# Substitutions in a minibinder against a Seongchinamella protein

Our target is a carboxymuconolactone decarboxylase-like domain-containing protein from Seongchinamella.

Target sequence: MADINADAGTYARATRSLAEIAQPFAALYRAFWTLESLPAETLELCRLRQAQLLGSDLAWRHEQFGLSAQQREDLKHWPSSPVYSDAEKACLEFTEIHAMDARAITDAQADAVKQHYGDVGLVALVQALGVFDAVTRLGLIWDLETLELNAS

Starting minibinder: MSKEEKEAYEVWDKINSLMEKLLNKTLELIEKNPDSSDYEPLVLFFEGFSGYDDVDEIFEKFILR

Backbone model:
Amino acid sequence: MADINADAGTYARATRSLAEIAQPFAALYRAFWTLESLPAETLELCRLRQAQLLGSDLAWRHEQFGLSAQQREDLKHWPSSPVYSDAEKACLEFTEIHAMDARAITDAQADAVKQHYGDVGLVALVQALGVFDAVTRLGLIWDLETLELNAS
Amino acid sequence: MSKEEKEAYEVWDKINSLMEKLLNKTLELIEKNPDSSDYEPLVLFFEGFSGYDDVDEIFEKFILR
Repeated sequence: MADINADAGTYARATRSLAEIAQPFAALYRAFWTLESLPAETLELCRLRQAQLLGSDLAWRHEQFGLSAQQREDLKHWPSSPVYSDAEKACLEFTEIHAMDARAITDAQADAVKQHYGDVGLVALVQALGVFDAVTRLGLIWDLETLELNAS
Repeated sequence: MSKEEKEAYEVWDKINSLMEKLLNKTLELIEKNPDSSDYEPLVLFFEGFSGYDDVDEIFEKFILR
């Protein structure tokens, strides 16, 4: 709705650019959901929290993994919610600091993630957050209406 | 390197390889279309990819120690 008068040339260029890189993007994006280093539910919570922090309605509306209505509703105030496990809260805290300034991540915050998911889980989380941030920003730059990166 | 560190490195390397393939495809498209501005957002995406530099720093600081 907001882009009903969008520049047709800009939209056409964005569509072409996505089509030509869709396979490499899909391969990269899908990798995180198939690594099994983190539960898909935990990864989706972190992705959606990042979408909130970036102010991206596009990324927020996208559904990669099914969450309960309460999980989505409480996410804006996750520290005070009983809905999330200790493991989920460790990853959400990591996501908050990473989104603000990744250099501010403390040993304690990294260790909390490693306590639940090991070195492998920490690496998977930080790489996923970087890619999700990039995908979200690309969607904003191209003024996309949908994210269609899980088609394979 | 410990077993856990080796497994973490393998995940790190796998994802970086996929990222490199995406970058190389982007550069290829730019070379093929030198008069086009269609691919500039992808360049900005990679140049502004804040998580890429942060991934290396986090890996070195908290995994490789």

Every structure and binding effect we discuss comes from computational prediction, and none is measured.

## S50L/I58T/F59E

We begin with S50L/I58T/F59E. Binder S50, on helix 2, has no steady contact, while I58 and F59, on helix 3, rest against target V126 and V123 respectively. Checked in silico, this looks like a large downgrade from the incumbent, our starting sequence. No reliable pose emerges, perhaps because polar side chains suit those valines poorly.

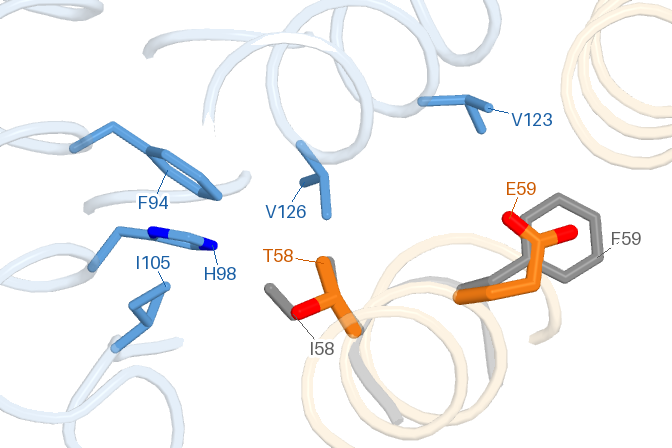
I58T and F59E near target V123 and V126, with old side chains gray, new ones orange and target residues blue. In every panel, a dashed line is a polar contact in that particular model; the text follows the consensus of the predictions, so the two can differ.

## A8G/D38S/I63V

Binder A8, on helix 1, touches target D119 and V120. D38, on helix 2, forms a salt bridge with target R13, and I63, on helix 3, contacts target D119, L122 and V123. The prediction places this design far below the incumbent. Its placement is uncertain; trimming all three side chains may remove too much support.

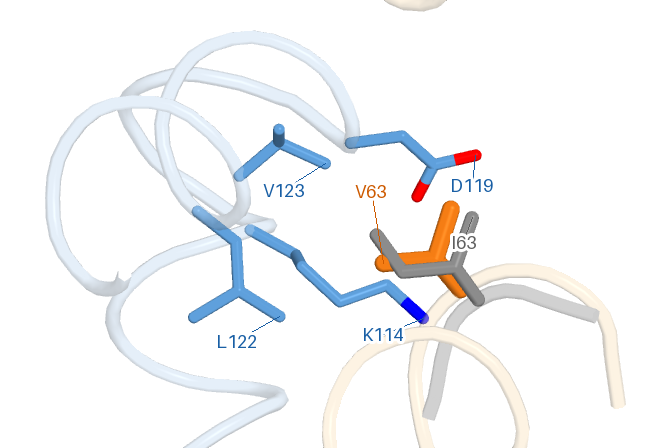
I63V with target K114, D119, L122 and V123.

## E4L/A8E/Y39L

Binder E4 and A8 both lie near target D119, while Y39, on helix 2, hydrogen-bonds to target E20. Predicted affinity falls sharply. We get no dependable complex, but can guess that one acid beside D119 simply replaces another, while leucine cannot keep the tyrosine's hydrogen bond.

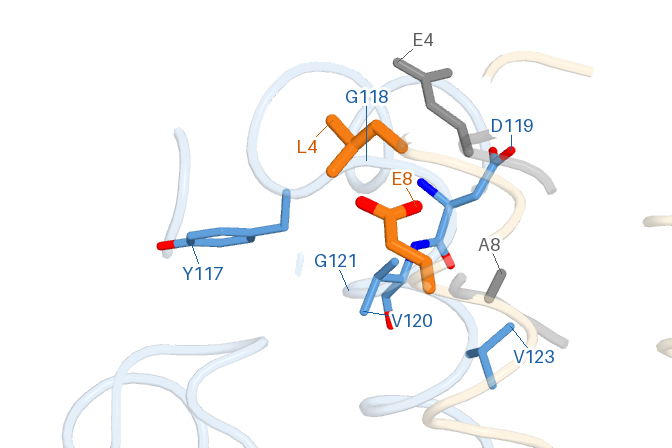
A8E and E4L, laid onto the earlier pose, near target D119 and V120.

## W12K/L18F/V55F

On binder helix 1, W12 covers target V123 and Q127, and L18 meets target A27 and L28. V55, on helix 3, touches target V126 and Q127. Computationally, this looks like a major step down. The model finds no convincing pose, and losing the broad tryptophan ring is one possible cause.

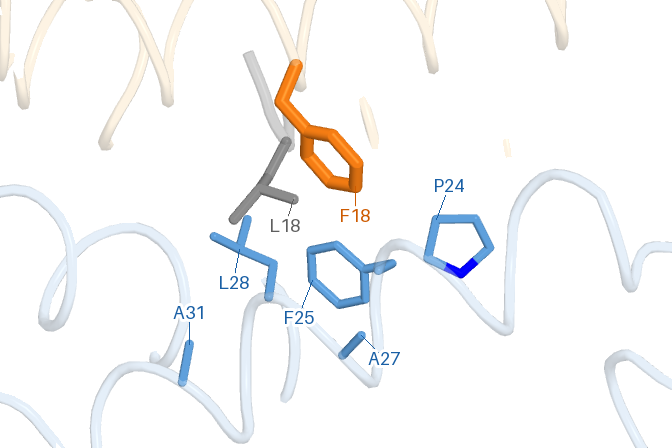
L18F beside target A27, L28 and A31.

## E7W/L22W/V55M

Binder E7 only grazes target V120. Further along helix 1, L22 sits against target P24 and F25, while V55 meets target V126 and Q127. Modelling ranks the design well beneath the incumbent. The binding mode is unresolved; tryptophan may fit poorly where leucine sat.

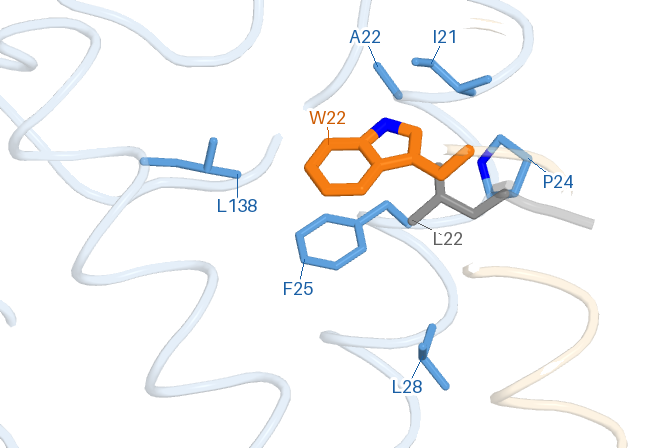
L22W near target I21, P24 and F25.

## W12F/L22M/S37T

We return to binder W12, over target V123 and Q127, and L22, against target P24 and F25. Binder S37 is a loop residue without a steady partner. Expected affinity drops steeply. Even these conservative substitutions leave no trustworthy pose, suggesting that shape matters as well as hydrophobicity.

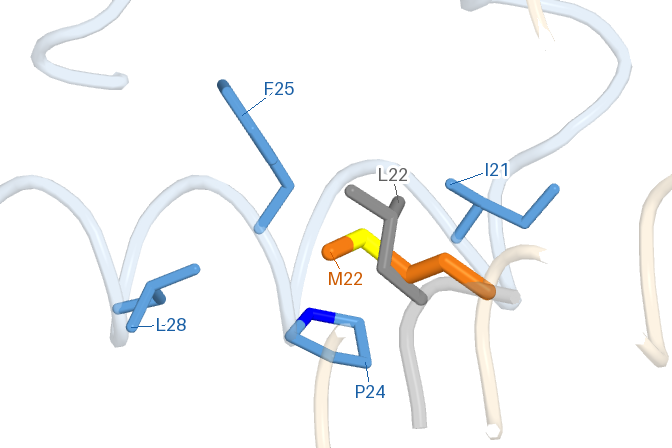
L22M with target I21, P24, F25 and L28.

## P41Y/F45R/E57K

On binder helix 2, P41 brushes target L138 and I141, and F45 lies against target F25, A134 and L138. E57, on helix 3, pairs with target R103. In silico, this looks like a downgrade.

Binder Y41 gains packing on target L138, I141 and W142. But R45 now sits near target R137, and K57 near target R103, so repulsion between positive charges plausibly outweighs that gain.

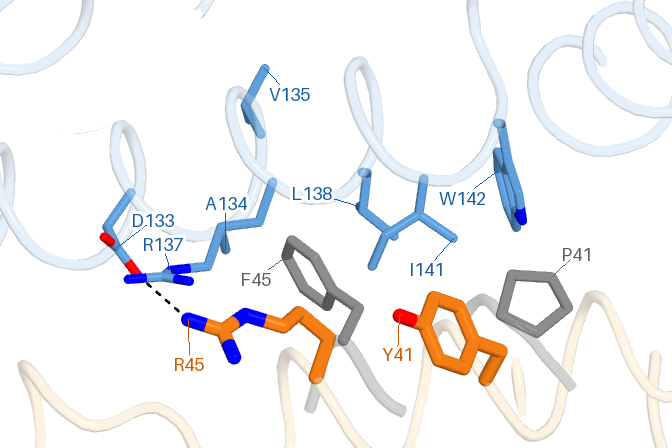
F45R and P41Y near target R137, L138, I141 and W142.

## D38Y/P41M/F62D

Binder D38 pairs with target R13, and P41 skims target L138 and I141. F62, on helix 3, spans target I105, T106, D107 and A110. The calculation puts this design below the incumbent.

The pose shifts. Binder Y38 reaches target T10 and W142, and M41 meets target I141 and W142. D62 forms a salt bridge with target K114, which probably cannot repay the lost aromatic packing and R13 pairing.

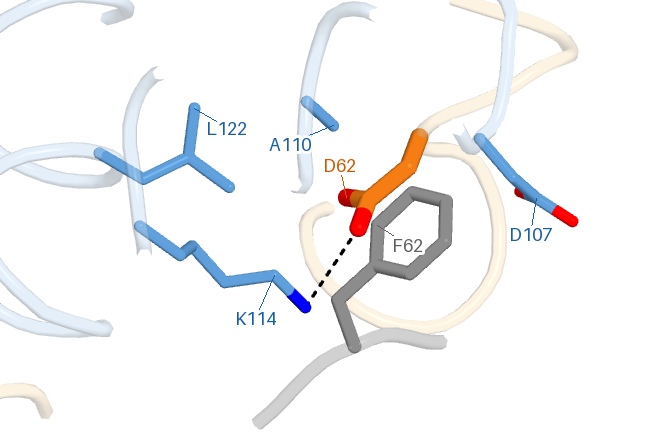
F62D near target D107, A110 and K114, with the old binder laid onto the new pose.

## L22K/P41Y/E57I

Binder L22 contacts target P24 and F25, P41 lightly touches target L138 and I141, and E57 pairs with target R103. Predicted affinity plunges. With no credible pose, we can only infer that placing a charge on a nonpolar patch while removing a salt bridge is costly.

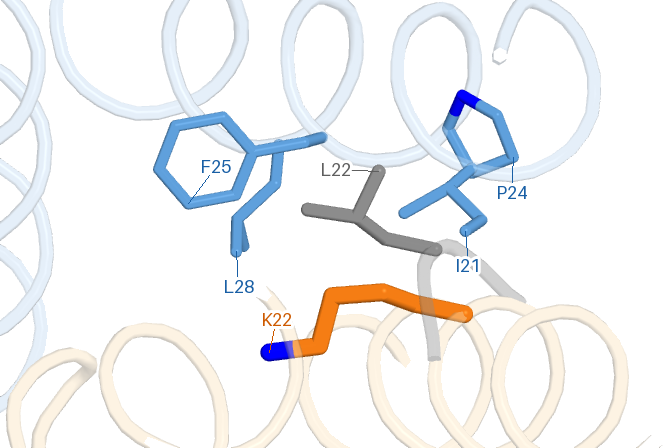
L22K beside target P24 and F25.

## K14Y/L42M/V55Y

Binder K14, on helix 1, just reaches target L35. L42, on helix 2, rests on target I21, and V55 on target V126 and Q127. Checked by computation, this looks like a wash, and we keep the incumbent.

Binder Y14 packs against target L35, M42 retains target I21, and Y55 adds a hydrogen bond to target Q127. These contacts don't explain the absence of a gain, but they suggest that position 55 can accommodate a ring.

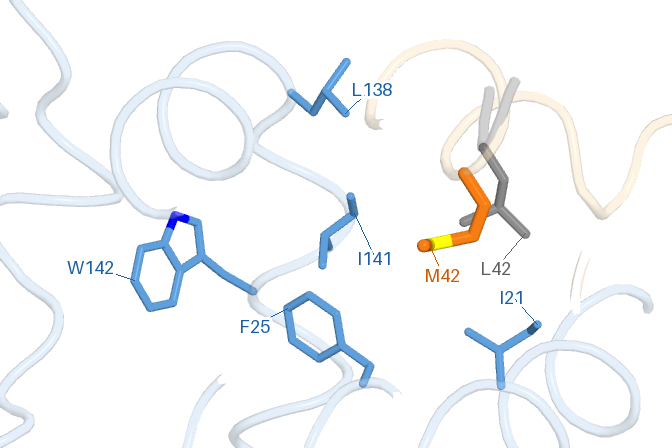
L42M near target I21, F25 and L138.

## L29V/I63K/R65E

Binder L29, on helix 1, touches target E20, I63 covers target D119, L122 and V123, and terminal R65 has no regular partner. Modelling places the design below the incumbent.

Binder V29 touches target E20 and I21, while K63 and E65 make backbone hydrogen bonds with target K114 and D119 respectively. The hydrophobic packing at position 63 disappears, a likely source of the loss.

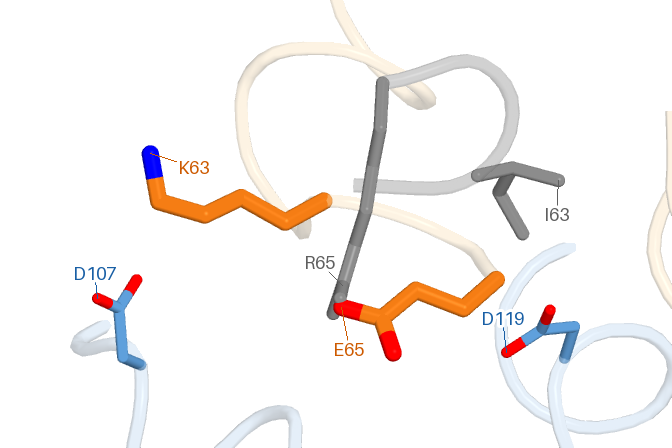
I63K and R65E near target D107 and D119, with the old binder laid onto the new pose.

## V11L/D38S/D54E

Binder V11, on helix 1, meets target V123, D38 pairs with target R13, and D54, on helix 3, touches target A102. Computed affinity falls.

Binder L11 adds target A124, but S38 gives up the salt bridge and E54 approaches target D101. Both electrostatic changes could hurt, and helix 1 also loses several contacts.

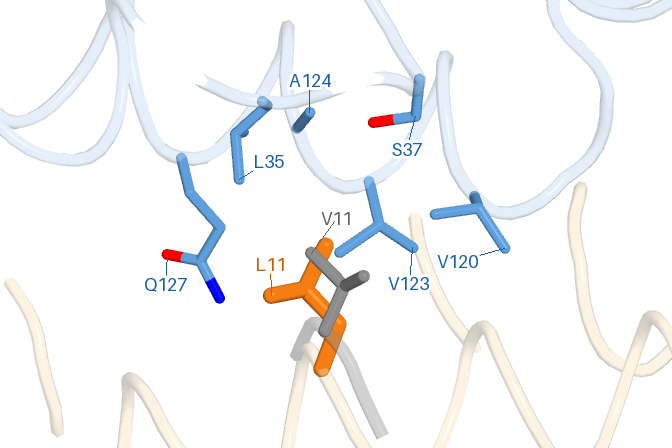
V11L with target V120, V123 and A124.

## E4V/I58L/R65N

Binder E4 sits near the like charge of target D119, I58 rests on target V126, and R65 has no steady contact. In silico, this looks like a severe downgrade. No pose is convincing, so the cause is unclear, although leucine's different branching may disturb the fit at position 58.

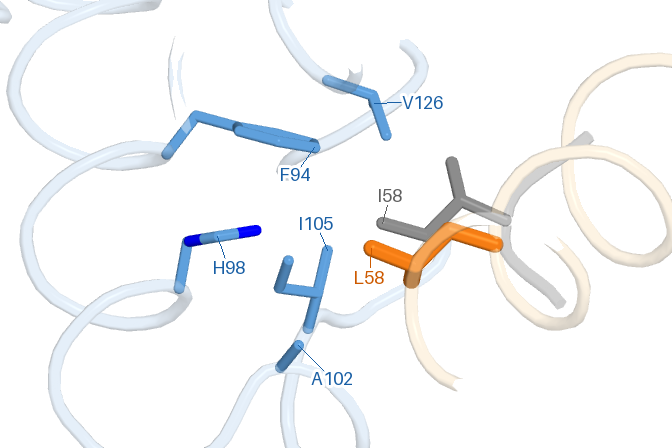
I58L near target I105 and V126.

## P41M/L42Y/G48I

All three sites lie on binder helix 2. P41 grazes target L138 and I141, L42 touches target I21, and G48 has no lasting contact. The prediction places this design above the incumbent, and we carry all three substitutions forward.

Binder M41 reaches target T10, R13, A14 and W142, Y42 lies against target S17 and E20, and I48 covers target A134 and L138. Binder L44 also gains target W142. Fuller packing along the helix probably helps, though we cannot credit one substitution; P41M also appeared in a design that fared worse.

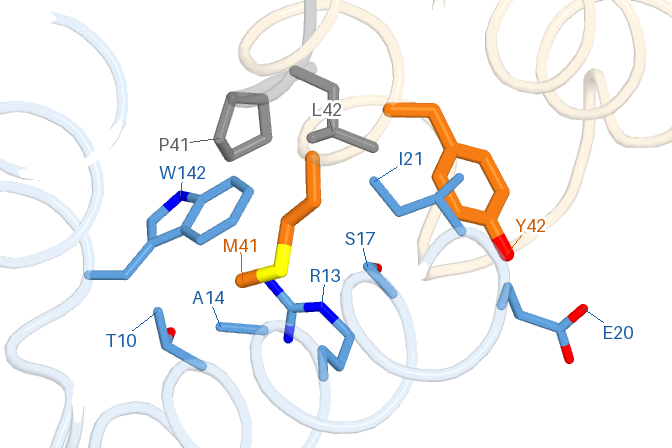
P41M and L42Y with target R13, A14, S17, E20 and W142.

## K25S/V55E/D56W

In the new incumbent, K25 on helix 1 touches target P24, V55 meets target V126 and Q127, and neighboring D56 has no steady partner. Predicted affinity rises, and this design becomes the incumbent.

Binder E55 hydrogen-bonds to target H98 while packing on target V126 and G130, and I58 gains target I105. S25 makes only slight contact and W56 nothing consistent, while N16 loses its hydrogen bond to target Q127. The H98 bond is a plausible contributor, but it isn't tested alone.

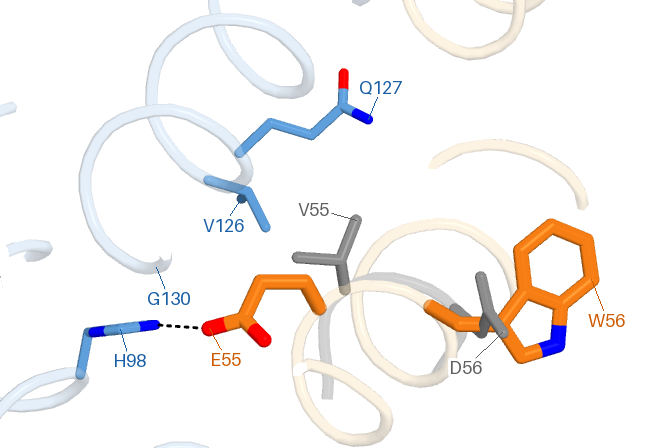
V55E and D56W near target H98, V126, Q127 and G130.

## A8F/N16S/R65Y

Binder A8 sits against target D119 and V120, and N16 skims target Q127. R65 now forms a salt bridge with target D111, though it also lies near target K114. Checked in silico, this looks like a large downgrade.

Binder F8 adds target V123, but S16 and Y65 hold no steady contacts, and L18 and L29 lose packing. The ring may displace helix 1, and the missing salt bridge may add to the cost.

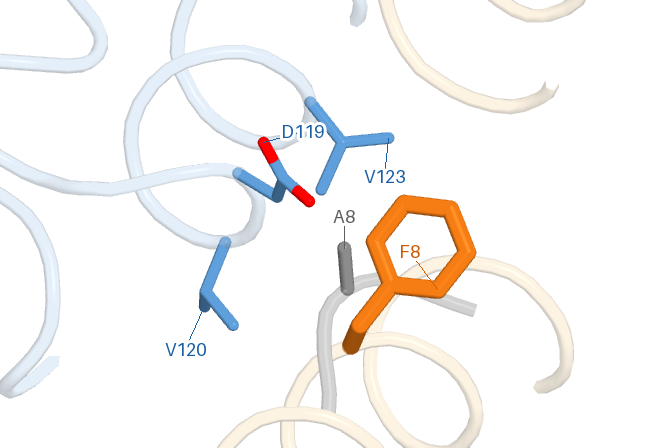
A8F with target D119, V120 and V123.

## K21L/L22F/I63L

Binder K21 brushes target P24, L22 contacts target I21, P24 and F25, and I63 covers target D119, L122 and V123. Modelling puts this design far below the incumbent.

All three positions keep their partners, and binder L63 adds target K114, so the contacts don't explain the drop. Every design altering binder L22 or I63 fares worse, which hints at a need for precise shape.

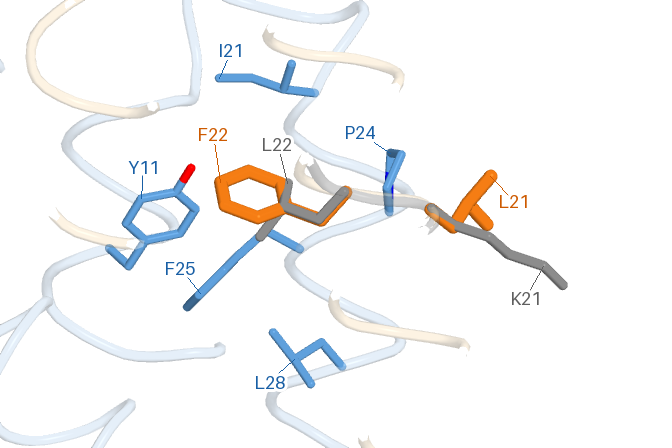
L22F and K21L near target I21, P24 and F25.

## S37F/D38N/F59V

Binder S37 grazes target R13, D38 forms a salt bridge with it, and F59 rests on target V123. Expected affinity declines.

Binder F37 packs against target R13, N38 hydrogen-bonds to target S17, and V59 touches target V123 and V126. These contacts probably cannot replace the charge pair and the larger ring at position 59.

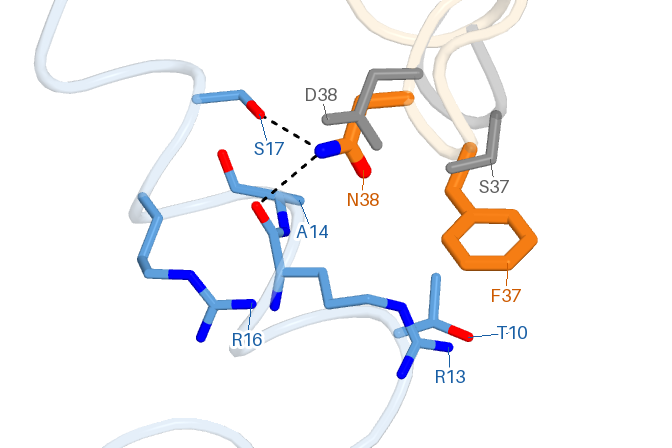
D38N and S37F near target R13 and S17.

## What the target wants

Our best design combines P41M/L42Y/G48I with K25S/V55E/D56W. It is predicted to bind far better than the start, with a confidently modelled interface.

Final minibinder: MSKEEKEAYEVWDKINSLMEKLLNSTLELIEKNPDSSDYEMYVLFFEIFSGYDDEWEIFEKFILR

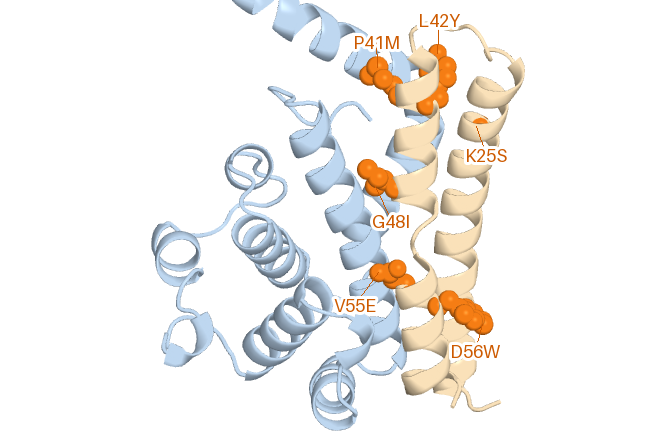
The final complex, with the target pale blue, the binder pale orange and side chains that differ from the start as orange spheres.

Because substitutions come in groups, our lessons about single positions are inferences. The predictions favor hydrophobic packing from all three helices. On helix 1, that means a small A8 beside target D119 and V120, a broad W12 over target V123 and Q127, and leucine at 22 against target I21, P24 and F25.

On helix 2, they favor substantial side chains: M41 and L44 against target W142, Y42 against target S17, and F45, I48 and F49 around target L138. On helix 3, they favor branched I58 and I63 and aromatic F59 and F62 along the target surface from I105 to V126.

Polar groups fit where they have partners: binder D38 with target R13, E55 with target H98 and perhaps R65 with target D111. The predictions argue against removing the acid at 38, placing positive charges beside target R103 or R137, and putting charges at the hydrophobic anchors. Even conservative replacements at binder positions 12, 22, 58 and 63 deserve caution.